Antibody Fv design against 5-carboxymethyl-2-hydroxymuconate isomerase

The target is 5-carboxymethyl-2-hydroxymuconate isomerase from Holophagaceae, possibly just one domain of it.

Target sequence: MPHTTLEYTPTIAEQPDFQAFWEQLHRFLSEDCPFHLKDIKSRAYRCDEFRMAGGARDLAFVHLTILVLEGRDEATLTKVGQGALDLLKAHFARSLETLQADLTVEVRGMRKDCYFKATSVKAP

Starting Fv, heavy and light variable domains: VH: EVQLQQSGPELVRPGASMKISCKASGYTFLVYSMNWVKQSHGKNLEWIGLIWPSAGVASYNQKFKGKATLTVDKSSSTAYMELLSLTSEDSAVYYCARSAYSSGGYRGLPYWGQGTTLTVSS VL: QAVVTQESALTTSPGETVTLTCRSSTGAITEEKYVNWVQEKPDHLFTGLIGGTSNRVPGVPARFSGSLIGDKAALTITGAQTEDEAIYFCALRYKERSVFGGGTKLTVL

In silico complex, binder last:
Amino acid sequence: MPHTTLEYTPTIAEQPDFQAFWEQLHRFLSEDCPFHLKDIKSRAYRCDEFRMAGGARDLAFVHLTILVLEGRDEATLTKVGQGALDLLKAHFARSLETLQADLTVEVRGMRKDCYFKATSVKAP
Amino acid sequence: EVQLQQSGPELVRPGASMKISCKASGYTFLVYSMNWVKQSHGKNLEWIGLIWPSAGVASYNQKFKGKATLTVDKSSSTAYMELLSLTSEDSAVYYCARSAYSSGGYRGLPYWGQGTTLTVSS
Amino acid sequence: QAVVTQESALTTSPGETVTLTCRSSTGAITEEKYVNWVQEKPDHLFTGLIGGTSNRVPGVPARFSGSLIGDKAALTITGAQTEDEAIYFCALRYKERSVFGGGTKLTVL
């Protein structure tokens, strides 16, 4: 079930390679965490309208939300959050070094009885 | 602990090219830029450029564009600098140096390799 | 293109306070120039001391401090020791670029 959503400001220093980032993220979530690769879906949104603090220049954020079904233990959620943050640090290292940038990961639990799915996609 | 281990000293002829390696350990290689610095006459320091290991993207001091090429091998946590069309002006000690930054406002080059002496002579 | 200027040499004695300075040709050194200081000891041993004006690298003795004084950056050694005999470079780091000063040879007699 993991749905990942990355929100970022256009002020980041990189031209991000999202496919490379998501390849690493999906591998981490499926090989080092208890999720199934076929269920992971990721997207990114550029926040053309944004404000940080008092509105100063050279500020940037990248916020990754990872939505999972509830019932995972705290150790698993911490591993997901920290591992995902480590990947953000690698992919946005230039923003961290050259700007005042915040990279954050939020792992959220969703109630299982509030998640509904239909699929027509065959497994490869 | 952060360690940067450079390749050994080199003696080369004018017109040759050569490649210096810098093997990193004790930290996450992909998270910090790797910088290169030239020391001439045992004192003068010049920043050559840096590379972002995750993207493989380099940025150069204008003076060294066309002279130096920076690359990385992610699998071995090793950065490389290739110097082209060597002349006696390229004789120097070359260093790799890892950047650092903190939320407390530190930015700089706190960790340096041991240096690689390059001698270009006929 | 900035030219960064330091004293070429200074002499001090054990226990004395000494201040090394760093000046930019492009104007006053401000916090956003991220001045940093590195020490070179014999056989090309470089270590970082101070960065972002005043932040010590972990493990650097407290006798080393950094500041901005007027238009200049300063490295102060309070109670110099014989082991502090070295060459000290300042550098300005703007975004990803660095410009080094000429270095100050500190002699401790």

The site is mostly helical, taking in target Asp86, Lys89, Ala90, His91, Ala93, Arg94, Leu96, Glu97 and Thr98, and continues to Leu99 in a loop and Gln100 in a strand. None of these antibodies has been made or tested; all structures and outcomes are computed. Numbering is sequential along each chain. Each variant is built on and compared with the current lead, initially the starting Fv.

Variant 1. Light-chain R93H and E96S replace two CDR-L3 residues that form salt bridges, Arg93 with target Glu97 and Glu96 with target Arg94. The calculation strongly disfavors the pair, and it is dropped. No reliable pose emerges. Losing both charge pairs probably unsettles the interface, though their separate effects cannot be told from this variant.

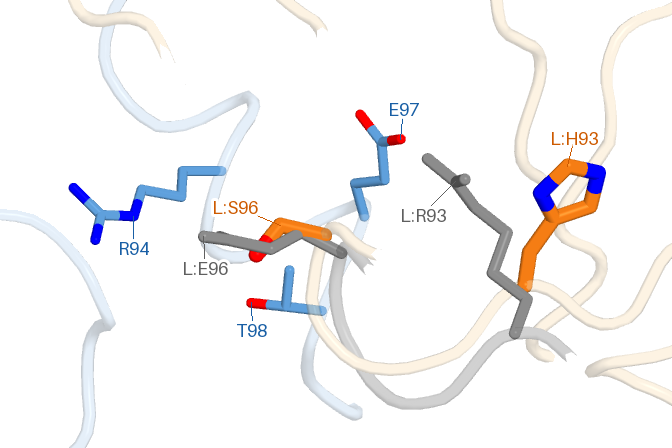
Light-chain R93H and E96S near target Arg94, Glu97 and Thr98, with old side chains gray, new ones orange and target residues blue. Only one of the repeated predictions is pictured each time, with dashes for its possible hydrogen bonds; a bond that most other predictions lack is treated as absent in the text.

Variant 2. Heavy-chain V31F and Y32F alter CDR-H1, where Val31 rests against target Lys89 and Ala90 and Tyr32 has no persistent contact. The result is a large predicted gain, and this becomes the current lead. Phe31 keeps both contacts and reaches target Asp86, heavy-chain Leu30 now meets Ala90, and Phe32 stays off the target. Wider coverage of the helix is a plausible cause, although the two changes arrive together.

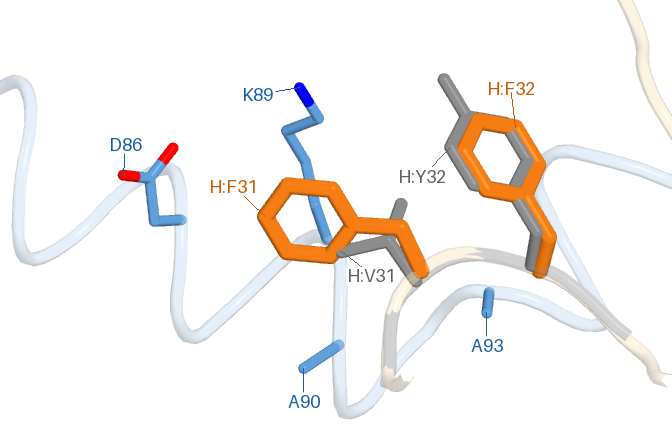
Heavy-chain V31F and Y32F with target Asp86, Lys89, Ala90 and Ala93.

Variant 3. Light-chain R93H, alone this time, replaces the arginine paired with target Glu97. Predicted binding is sharply reduced, so arginine stays. His93 makes no lasting contact, the pose shifts, and heavy-chain Arg107 loses its hydrogen bond to the target Leu99 backbone. Histidine, shorter and mostly neutral, seems unable to hold the same arrangement.

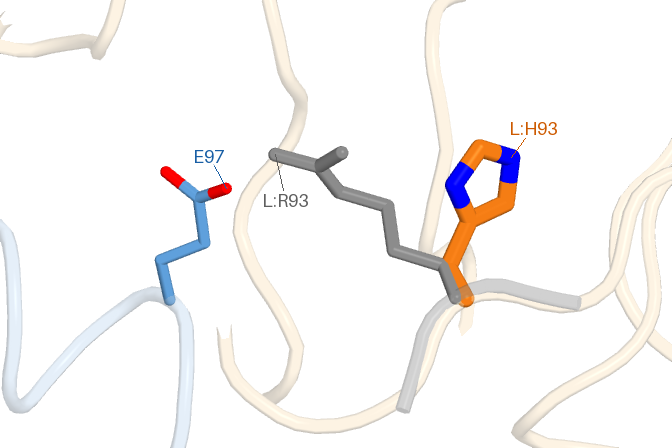
Light-chain R93H with target Glu97.

Variant 4. Heavy-chain L30N and R107Y replace a leucine lying against target Ala90 and a CDR-H3 arginine that leans on target Glu97 and hydrogen-bonds to the backbone of Glu97 and Leu99. The variant is predicted to bind far worse and is set aside. Its placement is uncertain. Tyrosine cannot reproduce arginine's several hydrogen-bond donors and asparagine is more polar than leucine, so either could contribute.

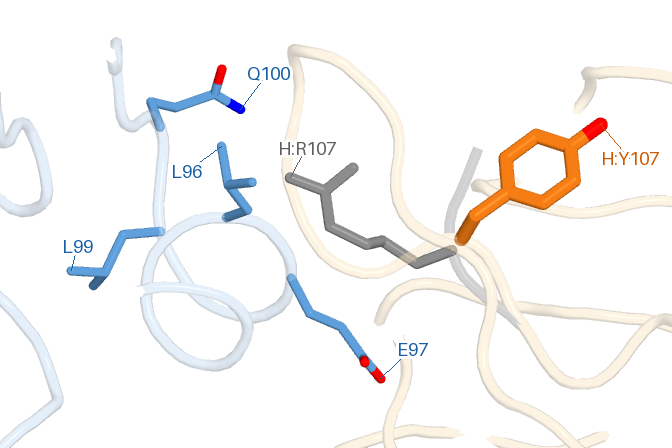
Heavy-chain R107Y, overlaid on the earlier design's pose, with target Leu96, Glu97, Leu99 and Gln100.

Variant 5. Heavy-chain Y101L and R107L put leucine at two CDR-H3 positions: Tyr101 covers target Leu96 and Glu97, and Arg107 bonds to the nearby backbone. A large predicted loss follows, and neither is kept. The model finds no dependable pose, perhaps because leucine supplies neither a flat ring nor side-chain donors.

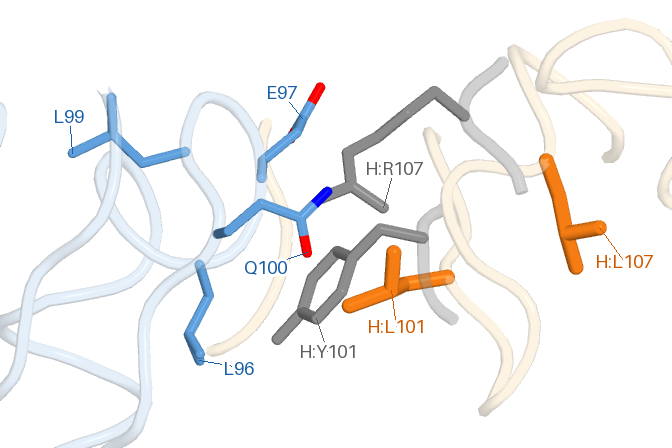
Heavy-chain Y101L and R107L, overlaid on the earlier design's pose, with target Leu96, Glu97, Leu99 and Gln100.

Variant 6. Heavy-chain R107L removes the backbone-binding arginine, while light-chain Y34R puts one at a CDR-L1 position with no regular target contact. The modelled interaction gets much weaker, and the current lead stands. The pose moves, Leu107 loses hold of the target, and Arg34 only grazes target Glu97, Thr98 and Leu99. An arginine placed here apparently cannot substitute for the one removed.

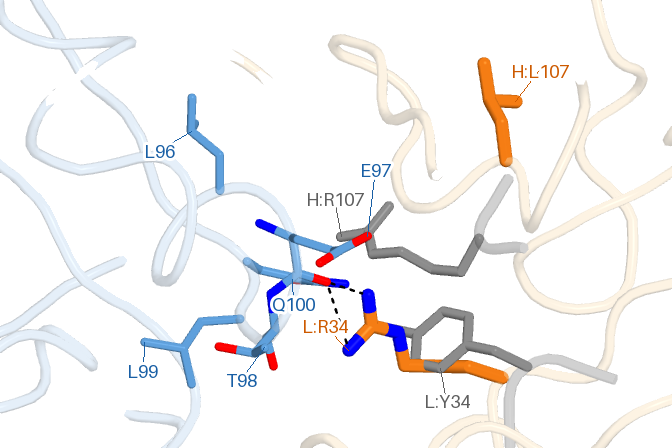
Heavy-chain R107L and light-chain Y34R with target Leu96 through Gln100.

Variant 7. Heavy-chain Y101K swaps the ring over target Leu96 and Glu97 for a flexible, positive side chain. This is heavily disfavored by the calculation, and tyrosine remains. No convincing pose is found. Despite the nearby glutamate, the position seems to need a packing surface more than a complementary charge.

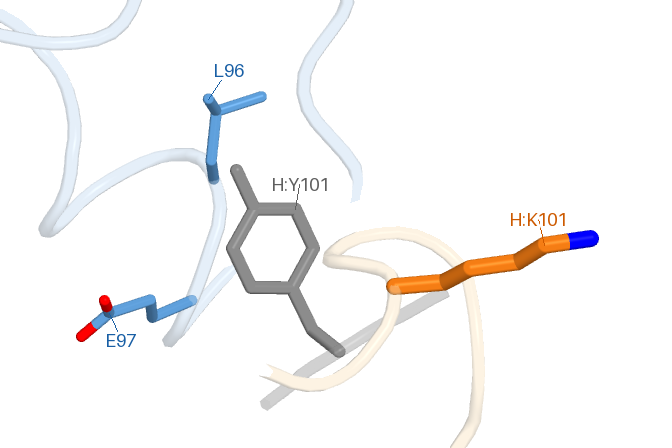
Heavy-chain Y101K with target Leu96 and Glu97.

Variant 8. Heavy-chain S99I replaces a CDR-H3 serine that hydrogen-bonds to target Glu97. Predicted binding improves, making this the current lead. Ile99 packs against Glu97, which gains hydrogen bonds from the heavy-chain Ser33 backbone and from heavy-chain Trp52, the latter replacing a packing contact. The light-chain Arg93 salt bridge and the heavy-chain Leu30 contact with target Ala90 lapse. Enclosing the glutamate while other groups satisfy its carboxylate appears to outweigh those losses.

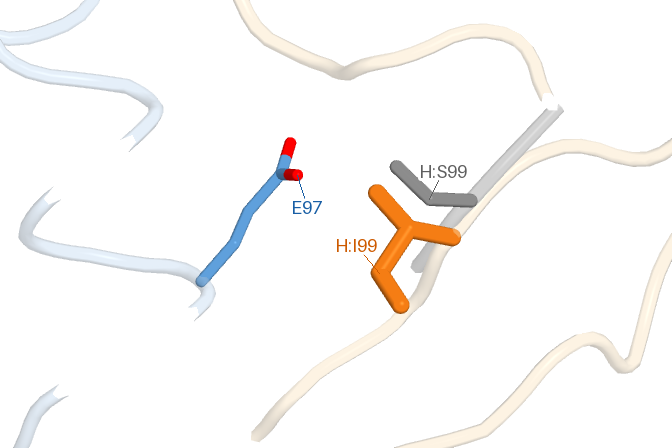
Heavy-chain S99I with target Glu97.

Variant 9. Heavy-chain Y101F takes the hydroxyl off the ring covering target Leu96 and Glu97. The variant is predicted to bind worse and is not retained. Phe101 keeps both contacts. Target Glu97 loses its bond to the heavy-chain Ser33 backbone but regains light-chain Arg93, and heavy-chain Ser54 bonds to the target Ala90 backbone. These mixed shifts do not clearly explain the preference for tyrosine.

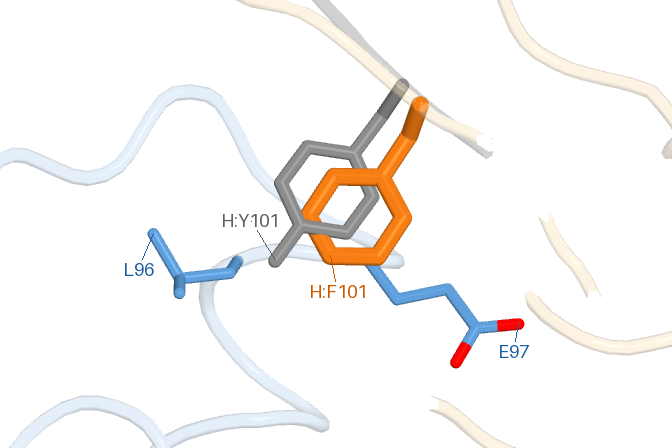
Heavy-chain Y101F with target Leu96 and Glu97.

Variant 10. Light-chain E96S, on its own, removes the partner of target Arg94. The predicted loss is large, so glutamate stays. Ser96 merely brushes target Thr98. It lacks both the length and the charge for the salt bridge, which suggests that this pairing is an important anchor.

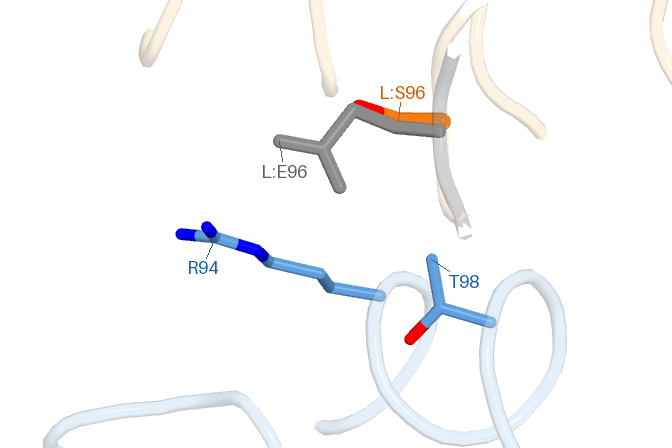
Light-chain E96S with target Arg94 and Thr98.

Variant 11. Heavy-chain F31V restores valine where the ring spans target Asp86, Lys89 and Ala90. The modelled interaction weakens greatly, and Phe31 is kept. Valine touches only Lys89 and Ala90, and the salt bridge from light-chain Glu96 to target Arg94 also disappears. This single reversal supports Phe31 as a major source of the predicted gain in variant 2.

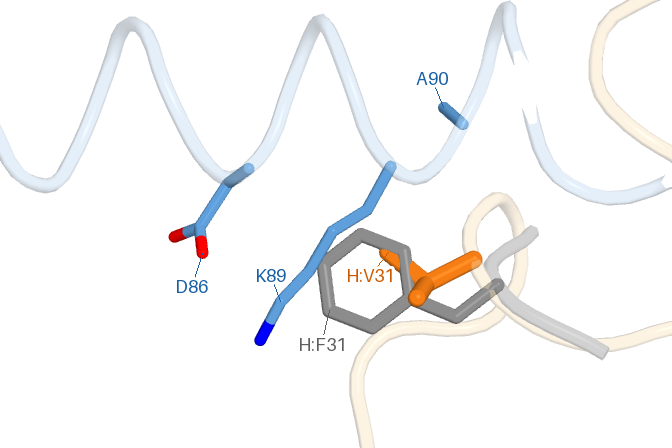
Heavy-chain F31V with target Asp86, Lys89 and Ala90.

Variant 12. Heavy-chain S54G and Y101Q replace a CDR-H2 serine against target Ala90 and the ring over target Leu96 and Glu97. Predicted binding is reduced, and both are discarded. Gly54 hardly reaches Ala90, while Gln101 still lies against Glu97 but trades Leu96 packing for a backbone hydrogen bond. Thinner packing at either position could be responsible.

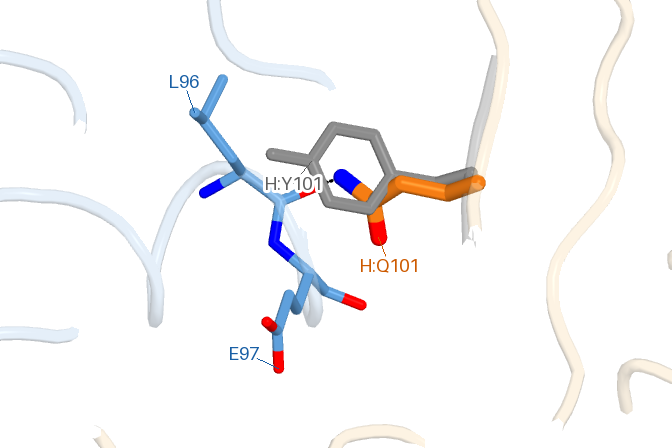
Heavy-chain Y101Q with target Leu96 and Glu97.

Variant 13. Heavy-chain I99T and R107Y alter two residues that press on target Glu97, with Arg107 also bonding to its backbone. The calculation disfavors them by a wide margin, leaving the current lead in place. No trustworthy pose results, as with R107Y in variant 4, although the smaller, more polar threonine may share the blame.

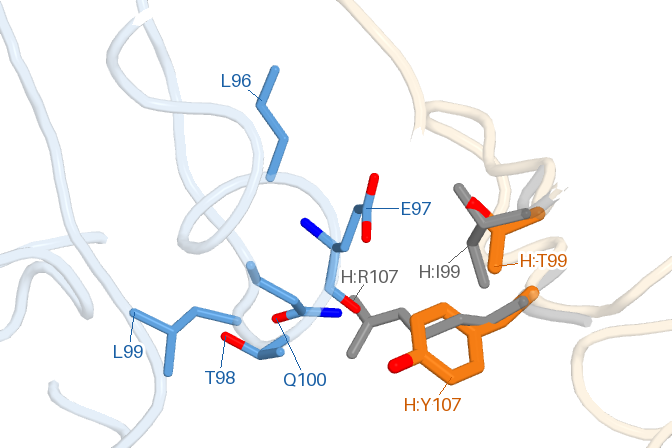
Heavy-chain I99T and R107Y, overlaid on the earlier design's pose, with target Leu96 through Gln100.

Variant 14. Heavy-chain R107Q and light-chain K95G replace the arginine on target Glu97 and a CDR-L3 lysine lying against target Thr98. Predicted binding falls steeply, and neither change is adopted. Both new residues lack stable target contacts. Glutamine can donate hydrogen bonds but may be too short here, and glycine has no side chain to pack.

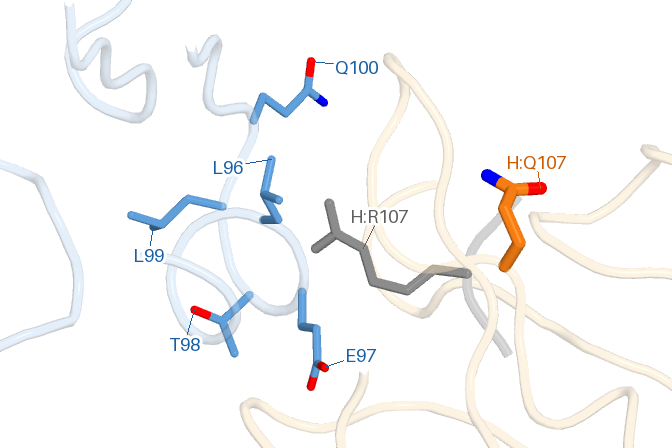
Heavy-chain R107Q with target Leu96 through Gln100.

Variant 15. Heavy-chain S54D introduces a negative charge where serine sits against target Ala90. It is predicted to bind much worse, so serine stays. The pose cannot be assigned reliably. A carboxylate would probably be poorly solvated beside the alanine methyl group and repelled by nearby backbone carbonyls.

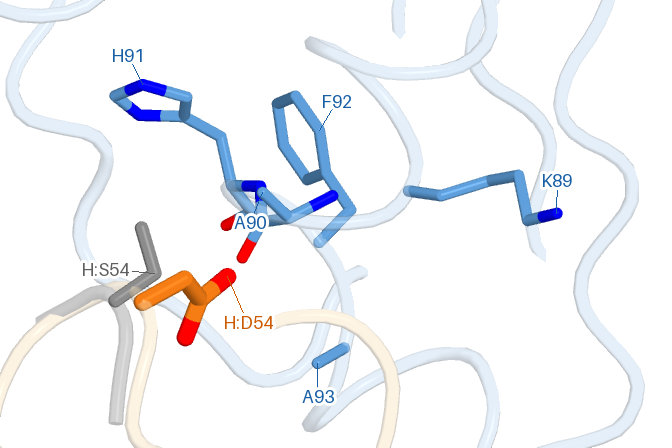
Heavy-chain S54D, overlaid on the earlier design's pose, with target Lys89 through Ala93.

Variant 16. Heavy-chain W52Y and I99Y install two tyrosines. Trp52 lies on target Ala93 and Arg94 and hydrogen-bonds to Glu97, while Ile99 packs against Glu97. The pair is favored by the calculation and becomes the current lead. Tyr52 keeps the packing without the hydrogen bond, Tyr99 lies against Glu97, and heavy-chain Arg107 gains a bond to the target Leu96 backbone. A smaller residue at one position may make room for a larger one at the other, but neither can be credited separately.

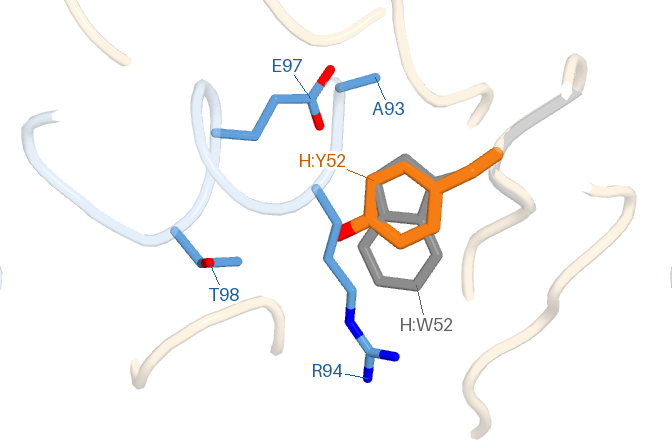
Heavy-chain W52Y with target Ala93, Arg94, Glu97 and Thr98.

Variant 17. Heavy-chain L30V shortens a residue that now only skims target Ala90. Predicted binding is essentially unchanged, and leucine is retained. Val30 does settle against Ala90, but this peripheral contact seems to add little.

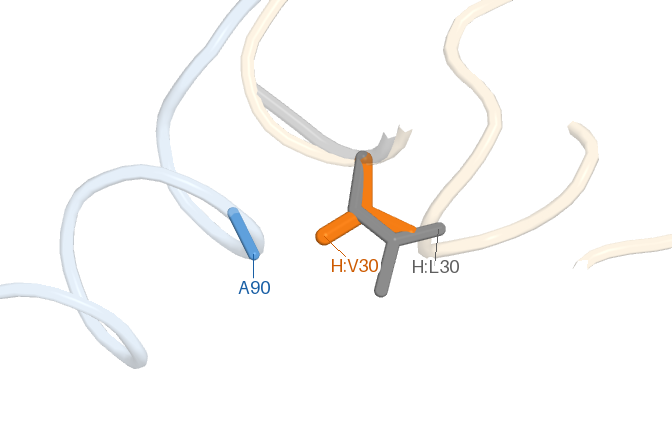
Heavy-chain L30V with target Ala90.

The best design overall is variant 16, carrying heavy-chain V31F, Y32F, W52Y and S99Y with the light chain unaltered. Its interface is modelled with confidence, and it is predicted to bind far better than the starting Fv.

Final sequences: VH: EVQLQQSGPELVRPGASMKISCKASGYTFLFFSMNWVKQSHGKNLEWIGLIYPSAGVASYNQKFKGKATLTVDKSSSTAYMELLSLTSEDSAVYYCARYAYSSGGYRGLPYWGQGTTLTVSS VL: QAVVTQESALTTSPGETVTLTCRSSTGAITEEKYVNWVQEKPDHLFTGLIGGTSNRVPGVPARFSGSLIGDKAALTITGAQTEDEAIYFCALRYKERSVFGGGTKLTVL

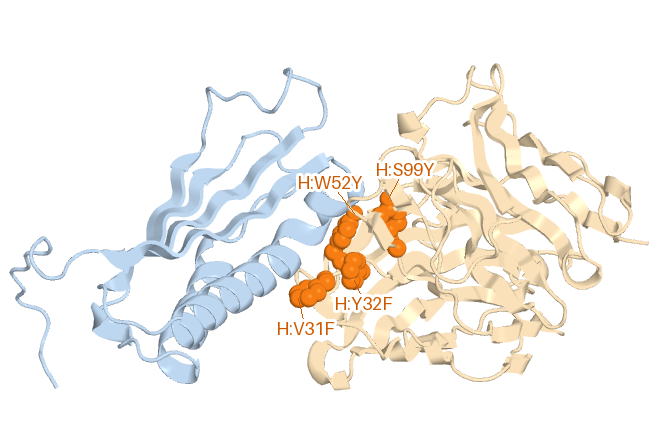
The final complex, with the target pale blue, the binder pale orange and side chains that differ from the start as orange spheres.

The predictions favor a binder that surrounds target Glu97, with hydrogen bonds from heavy-chain Ser33 and packing from heavy-chain Tyr101 and a bulky residue at heavy-chain position 99. Tyr101, which also covers target Leu96, is preferred even to phenylalanine. Heavy-chain Arg107 donates hydrogen bonds to the backbone of target Leu96, Glu97 and Leu99; every variant replacing it shows a large predicted loss, though each carries a second change.

Along the helix, the calculation favors phenylalanine at heavy-chain 31 across target Asp86, Lys89 and Ala90, an aromatic ring at heavy-chain 52 over Ala93 and Arg94, and light-chain Glu96 paired with Arg94. Small, neutral heavy-chain Ser54 suits Ala90, while heavy-chain 30 accepts leucine or valine. The predictions argue against aspartate at heavy-chain 54, lysine at heavy-chain 101, valine at heavy-chain 31 and serine at light-chain 96. They also disfavor histidine at light-chain 93, although the arginine there forms no salt bridge in the final model.